# Designing a helical binder for FliT

A tryptophan sits on one helix of our target, the flagellar protein FliT from Motiliproteus, beside an aspartate and a stretch of leucine-rich surface. We start from a 94-residue minibinder that lays two helices across this site.

Target sequence: MTSTQIDLNGLISEVDQALRLGQELIEALETVKTEDELLPVLERRQQQLMSLPLERLQGVVLPSALTDKLSKLWQQDGQITDLAIQQRRAVSQAIKTFRKGQSGVKTYQNISQQSR

Starting binder: MEEEEEEEPPTLEEMKEMWEKMREKFKKALRKGKEAAKEAKEAPSSGLETIFIVLEYVFKILAGSRLFLDAIIDYIDGRKLPRRAVFAELLGAQ

A model of the two together, with the target as the first chain:
């Protein structure tokens, strides 16, 4: 039972880094300032997540400090997902409102219909 | 029956393939998002549409990470790897 090649402190540090990147992504999503900020932060976060050694967790008794952080990571992911849904919905509504306010100027709606 | 069907875990190689395909979809979404952002900066008034398109790619990528995190939580709770149905959704169902 000495498969302690998993460095638990290192793994906690990797989860902490994923949480930090997730917070950066939350902030980018809340502002939706530029696409240039969203995609790089998303890429770094996803790569950090995918570096987590899922296979090496099999059969290992995880301390509560680690499982608590993994649960926080899962919760944060739900927050990020909800934010992404909310921002996409808000942008869609903004586009719809812009087009509705331009109903006397039918430029955007006609273009959308012509493209099918 | 229900547990064996839903509890049939992917192989290590299948997990690696899923990850690679998710990375390719992510890279493609990233490239299209960057191109759309560049065109929006040069065009007078398409910022909302560009952001909407980029958020669509962000959402697809987040869906993949959600499934990955679900697998970790399922492992902690039940010590099982993610189910094949999750892989099918990621690999091409769109």
């Amino acid at each position: 039972m000495t498969s302690t090649q998993i460095d638990l402190n290192g793994l906690i540090s990797e989860v902490d880094q994923a949480l930090r990147l997730g917070q950066e992504l939350i902030e980018a999503l809340e502002t939706v300032k530029t696409e240039d900020e969203l995609l790089p932060v998303l890429e770094r976060r996803q790569q950090q997540l995918m570096s987590l050694p899922l296979e090496r967790l099999q059969g290992v008794v995880l301390p509560s400090a680690l499982t608590d952080k993994l649960s926080k990571l899962w919760q944060q992911d739900g927050q990020i997902t909800d934010l992404a849904i909310q921002q996409r919905r808000a942008v869609s509504q903004a586009i719809k409102t812009f087009r509705k306010g331009q109903s006397g100027v039918k430029t955007y709606q006609n273009i959308s219909q012509q493209s099918r | 029956m229900e547990e064996e069907e839903e509890e049939e875990p992917p192989t290590l190689e299948e997990m690696k393939e899923m990850w690679e395909k998710m990375r390719e979809k992510f890279k493609k979404a990233l490239r299209k998002g960057k191109e759309a952002a560049k065109e929006a900066k040069e065009a007078p008034s398409s910022g909302l549409e560009t952001i909407f398109i980029v958020l669509e790619y962000v959402f697809k990528i987040l869906a993949g990470s959600r499934l990955f995190l679900d697998a970790i939580i399922d492992y902690i709770d039940g010590r099982k790897l993610p189910r094949r149905a999750v892989f099918a959704e990621l690999l091409g169902a769109q």

All structures and outcomes here are model predictions, so experiments might tell a different story. Every substitution is in the binder, and each mutant is compared with the baseline, the best design so far.

## Leu30 to Tyr, Leu69 to Phe

Does this pair cost us any binding? Yes, the predicted loss is large. Leu30 rests against the target's Leu39 and Glu43, and Leu69 against its Leu49, Leu73 and Asp77. The mutant yields no reliable pose. A rigid ring may crowd the space at 69, but we cannot separate the two substitutions.

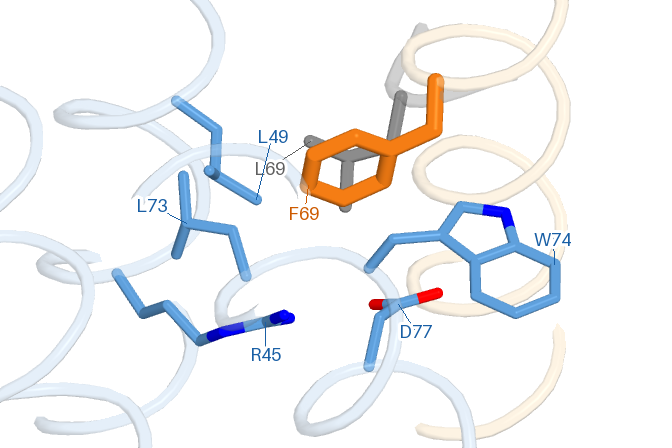
Leu69 to Phe near Leu49, Leu73 and Asp77, with the old side chain gray, the new one orange and target residues blue. Only one of the repeated predictions is pictured each time, with dashes for its possible hydrogen bonds; some don't hold up in repeat predictions, and the text doesn't count them.

## Leu12 to Phe

Is binding gained or reduced with Phe12? Gained, the model predicts. On the first helix, Leu12 touches only the target's Glu55, whereas Phe also reaches Leu54 and Gln58. Broader coverage of this patch probably helps, even though the binder's Tyr75 gives up some backbone hydrogen bonds. This becomes the baseline.

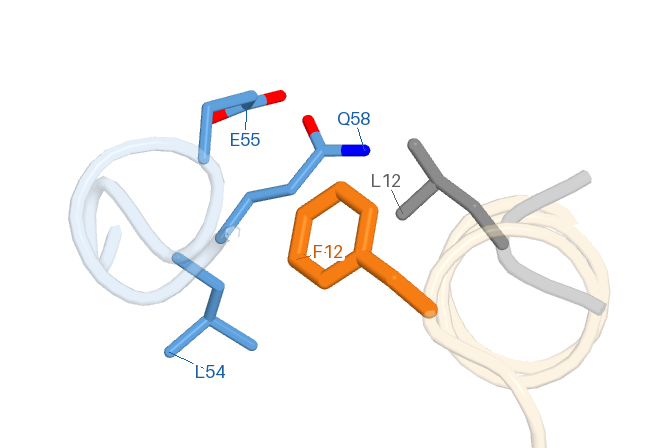
Leu12 to Phe beside the target's Leu54, Glu55 and Gln58.

## Phe52 to Tyr

Is Tyr52 an upgrade? No, more of a predicted sidegrade. Either ring lies against the target's Arg88, Val91, Ser92 and Ile95, and the added hydroxyl finds no new partner. We keep Phe.

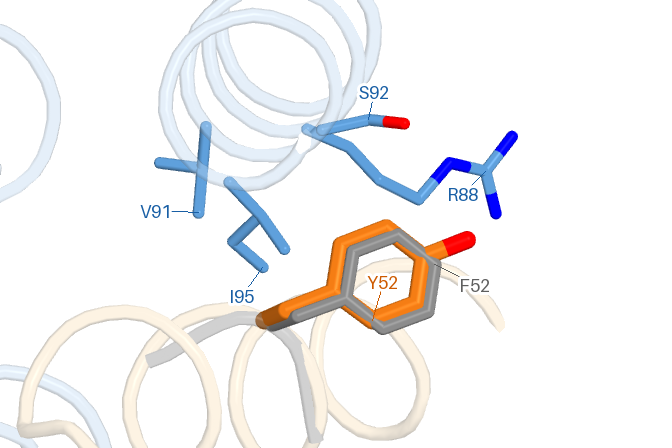
Phe52 to Tyr beside the target's Arg88, Val91, Ser92 and Ile95.

## Arg23 to Gln

Does Gln23 cost us anything? No, predicted binding holds. Arg23 leans on the target's Met50 and hydrogen-bonds to its backbone, while the shorter Gln only grazes it. That bond seems dispensable. The baseline stays.

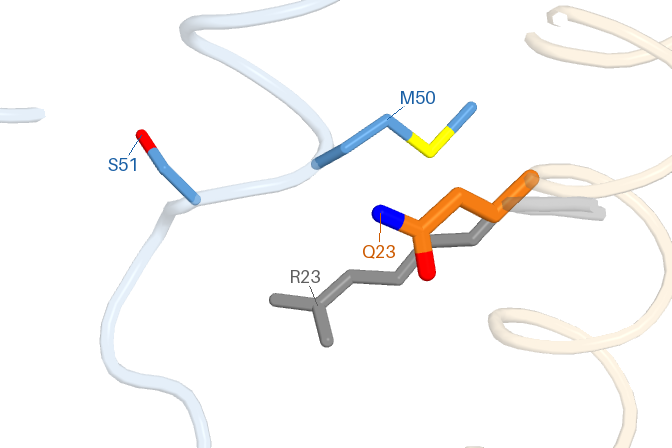
Arg23 to Gln near the target's Met50 and Ser51.

## Arg23 to Gln, Glu56 to Asp, Ile73 to Gln

Is binding gained or reduced with these three? Gained, by prediction. Asp56 keeps the salt bridge to the target's Arg88. Gln73 stays against the target's Trp74, as Ile does, and its amide adds a hydrogen bond to Ser71. Gln23 again makes little contact, while the binder's Lys16 now bonds to the target's Met50 backbone.

Since Gln23 alone is neutral, the gain probably involves the other substitutions, though neither is isolated. All three carry forward.

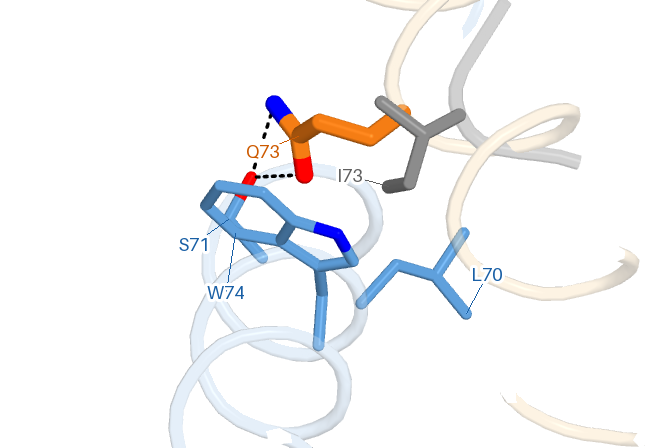
Ile73 to Gln beside the target's Leu70, Ser71 and Trp74.

## Asp56 to Ser, Leu69 to Met, Gln73 to Lys

Is this trio an upgrade? No, it computes as a sidegrade. Ser56 trades the salt bridge with the target's Arg88 for a hydrogen bond, and Lys73 keeps the target's Trp74 but loses Ser71. Leu69 touches only the target's Asp77 in this baseline, while flexible Met also reaches Leu49, Leu73 and Trp74. Gains and losses may cancel, and the baseline stands.

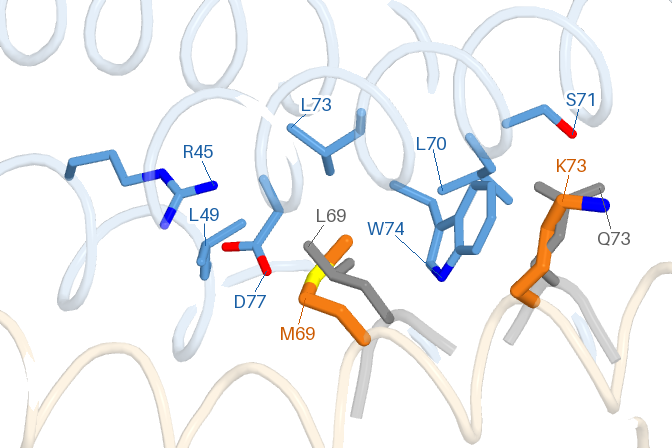
Leu69 to Met and Gln73 to Lys near the target's Leu49, Ser71, Leu73, Trp74 and Asp77.

## Tyr57 to Glu, Val58 to Trp

Do these substitutions cost us binding? Yes, predicted binding drops. Tyr57 covers the target's Leu39 and Leu42, while Glu finds no stable contact. Trp58 keeps Val's contacts with the target's Leu38 and Leu42 and adds Leu25, Leu29 and Leu39, yet more contact does not make a better design. A charge beside leucines, an oversized ring, or both may be responsible. We keep neither.

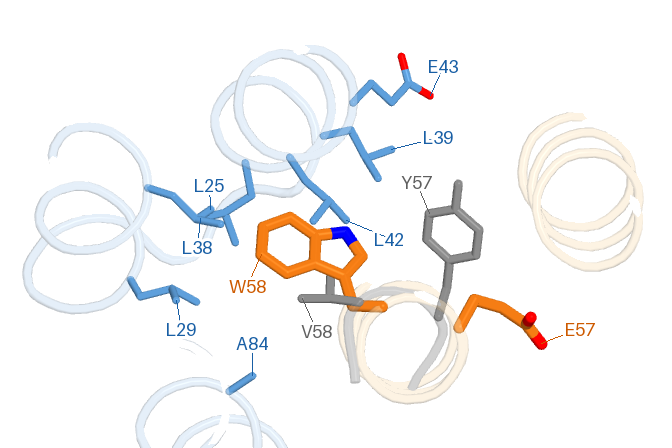
Tyr57 to Glu and Val58 to Trp near the target's Leu25, Leu29, Leu38, Leu39 and Leu42.

## Arg66 to Lys

Is binding gained or reduced with Lys66? Neither; the prediction is about unchanged. Arg66 forms a salt bridge with the target's Asp77 and a hydrogen bond to the Trp74 backbone. Lys drops both and settles against the target's Thr81, so those bonds appear less essential than they look. Arg stays.

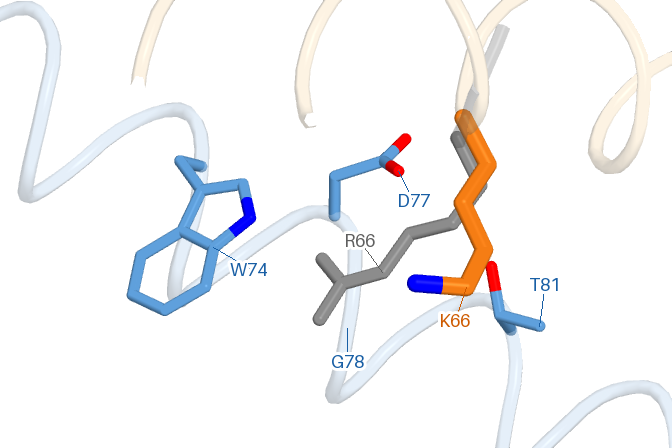
Arg66 to Lys near the target's Trp74, Asp77 and Thr81.

## Glu20 to Arg

Is Arg20 an upgrade? No, a predicted downgrade. Glu20 rests on the target's Met50, but Arg makes no lasting contact, and the binder's Lys16 also lets go of Met50. Reversing the charge one turn from Lys16 may unsettle that lysine. We keep Glu.

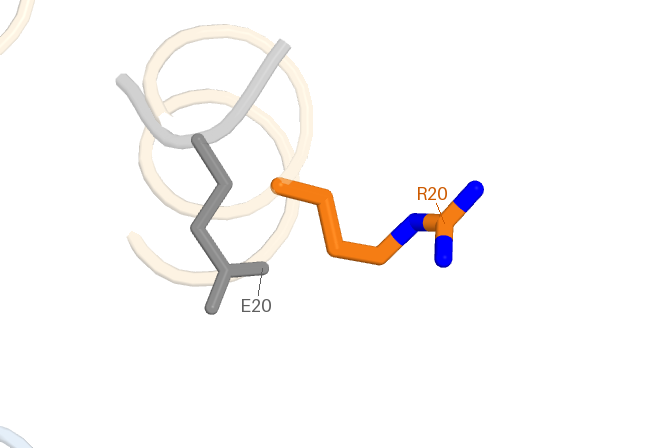
Glu20 to Arg, with no target residue close enough to draw.

## Phe12 to Ile, Ser45 to Thr

Does this pair cost us anything? No, modelled binding holds. Ile12 covers the target's Leu54, Glu55 and Gln58, as Phe does, adding Leu57 but losing a backbone hydrogen bond to Gln58. In the loop, Thr45 gives up Ser's contact with the target's Phe98. Position 12 apparently need not be aromatic. The baseline is unchanged.

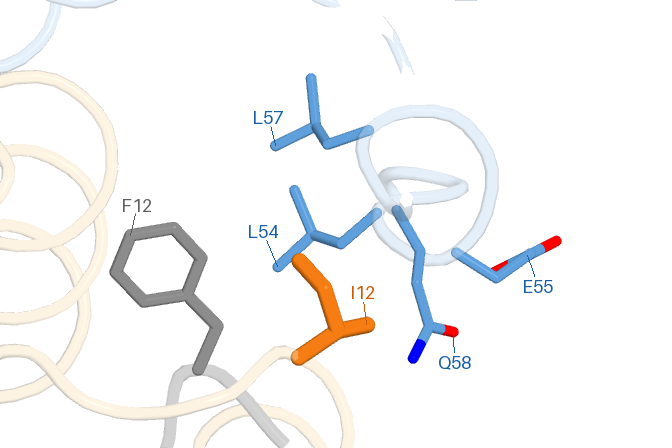
Phe12 to Ile beside the target's Leu54, Glu55, Leu57 and Gln58.

## Glu49 to Lys, Leu69 to Lys

Is binding gained or reduced with two new lysines? Sharply reduced, the model predicts. Glu49 pairs with the target's Arg99, and Leu69 lies against its Asp77. No dependable pose emerges for the mutant. Lys49 could repel the arginine, and Lys69 would bring charge into largely nonpolar surroundings despite the nearby aspartate. Either could be the cause, and both are dropped.

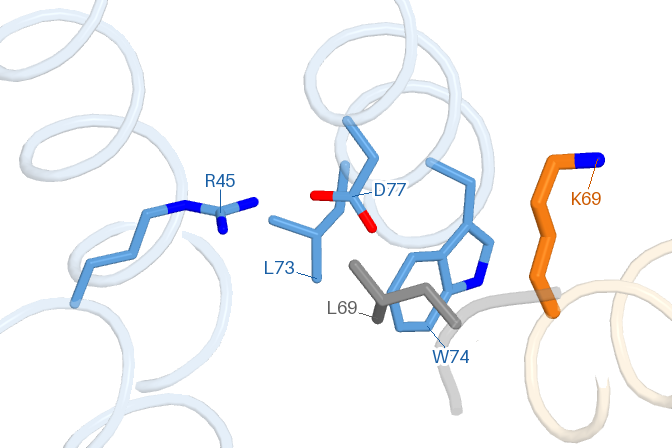
Leu69 to Lys near the target's Arg45, Leu73, Trp74 and Asp77.

## Phe12 to Met, Lys16 to Leu, Ile72 to Tyr

Is this combination an upgrade? No, a large predicted downgrade. Of Phe's contacts, Met12 retains only the target's Gln58. Leu16 cannot reproduce Lys's salt bridge to the target's Glu55 or its hydrogen bonds to the Met50 and Leu52 backbone. Tyr72 extends Ile's contact with the target's Leu54 to Leu57 and Leu70. A loosened first helix is one plausible cause, and crowding at 72 another. None is kept.

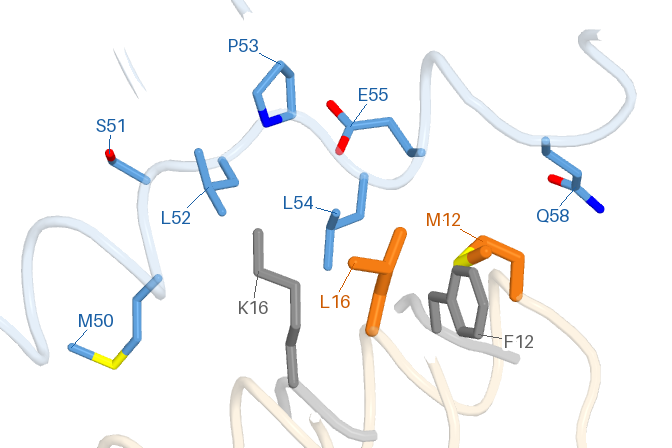
Phe12 to Met and Lys16 to Leu near the target's Met50, Leu52, Glu55 and Gln58.

## Leu55 to Met, Phe59 to Tyr

Does this pair cost us any binding? No, it gains predicted binding. On the second helix, Met55 keeps Leu's contacts with the target's Gln87 and Arg88 but leaves Val91. Tyr59 stays on the target's Ile85, like Phe, and also reaches Arg88. A flexible chain and a polar-tipped ring may suit this partly polar surface, though the credit cannot be divided. Both join the baseline.

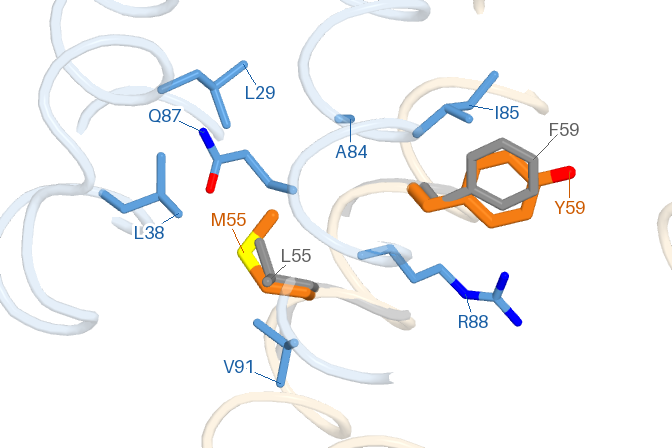
Leu55 to Met and Phe59 to Tyr near the target's Ile85, Gln87, Arg88 and Val91.

## Ser45 to Asp, Ser65 to Leu, Tyr75 to Phe

Is binding gained or reduced with these three? Reduced, in the prediction. Asp45 stays on the target's Phe98 and adds a salt bridge to Arg99. Leu65 replaces Ser's hydrogen bond to the target's Gln46 with packing against Gln46 and Leu49. Phe75, lacking a hydroxyl, loses the bonds to the target's backbone at Leu57, Gly59 and Val60. The missing hydrogen bonds may outweigh the new bridge. The baseline stays.

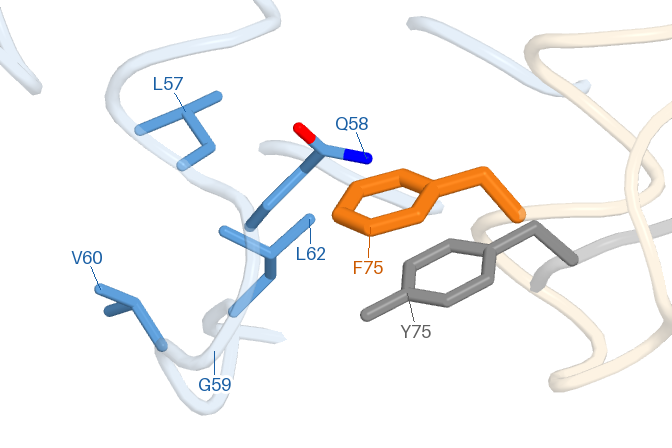
Tyr75 to Phe beside the target's Leu57, Gln58, Gly59, Val60 and Leu62.

## Leu30 to Phe

Is Phe30 an upgrade? No, the model calls it a sidegrade. Leu30 now just brushes the target's Leu39, and Phe sits more firmly against it, while the binder's Tyr57 loses the target's Leu42. A ring is tolerated here, which hints that the earlier Tyr30 mutant suffers from its hydroxyl or from Phe69. We keep Leu.

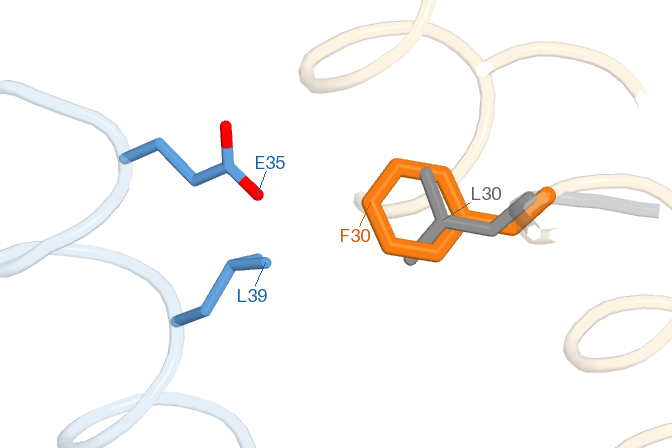
Leu30 to Phe near the target's Glu35 and Leu39.

## Ile76 to Leu

Does Leu76 cost us anything? Yes, some predicted binding is lost. Ile76 touches the target's Thr67 and Leu70, but Leu reaches only Leu70. The binder's Tyr75 also loses the target's Leu62 and its bond to the Val60 backbone. The isomers are equal in size, so branching probably matters here. Ile stays.

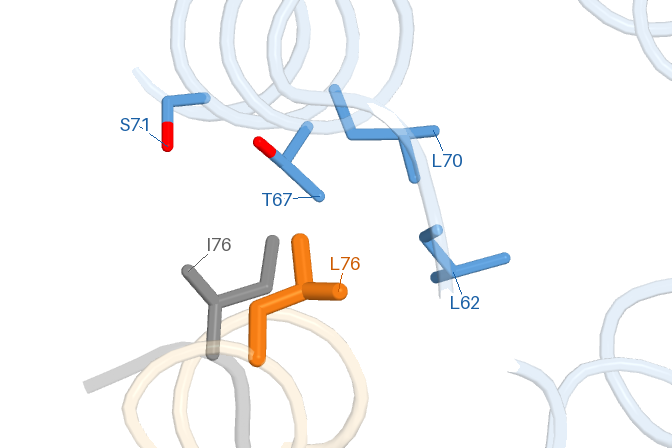
Ile76 to Leu near the target's Leu62, Thr67 and Leu70.

## The resulting design

The best design carries Leu12 to Phe, Arg23 to Gln, Leu55 to Met, Glu56 to Asp, Phe59 to Tyr and Ile73 to Gln. It is predicted to bind far better than the start, with a confidently modelled interface.

Final binder: MEEEEEEEPPTFEEMKEMWEKMQEKFKKALRKGKEAAKEAKEAPSSGLETIFIVMDYVYKILAGSRLFLDAIQDYIDGRKLPRRAVFAELLGAQ

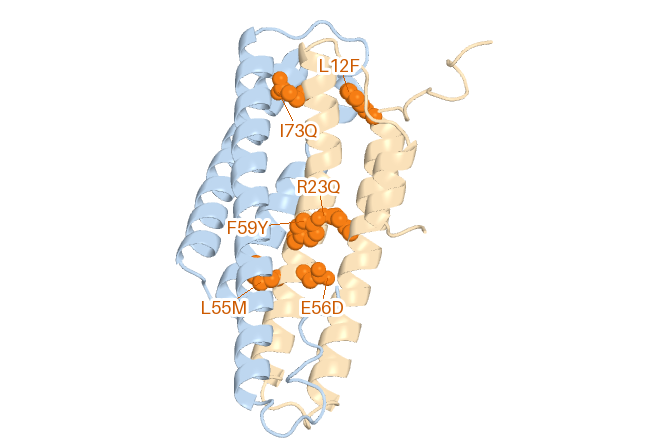
The final complex, with the target pale blue, the binder pale orange and side chains that differ from the start as orange spheres.

## What FliT wants from a binder

The predictions favor a largely nonpolar second helix: a ring at 52 against the target's Val91 and Ile95, Tyr57 and Val58 over its Leu42, Leu or Met at 69, and Ile76 against its Thr67 and Leu70. Met55 and Tyr59 do well together around the target's Arg88. On the first helix, they favor Phe or Ile at 12, with Lys16 and Glu20 beside the target's Met50.

Polar groups with partners also seem worth keeping, though the evidence comes from combined substitutions: Glu49 for the target's Arg99, Ser65 for its Gln46, and Tyr75 for the backbone from Leu57 to Val60. Binder positions 23, 30 and 66 allow some latitude.

The predictions argue against Arg20 and Leu76 individually. Less directly, they warn against large rings at 58, 69 and 72, charges at 57 and 69, and a positive residue facing the target's Arg99.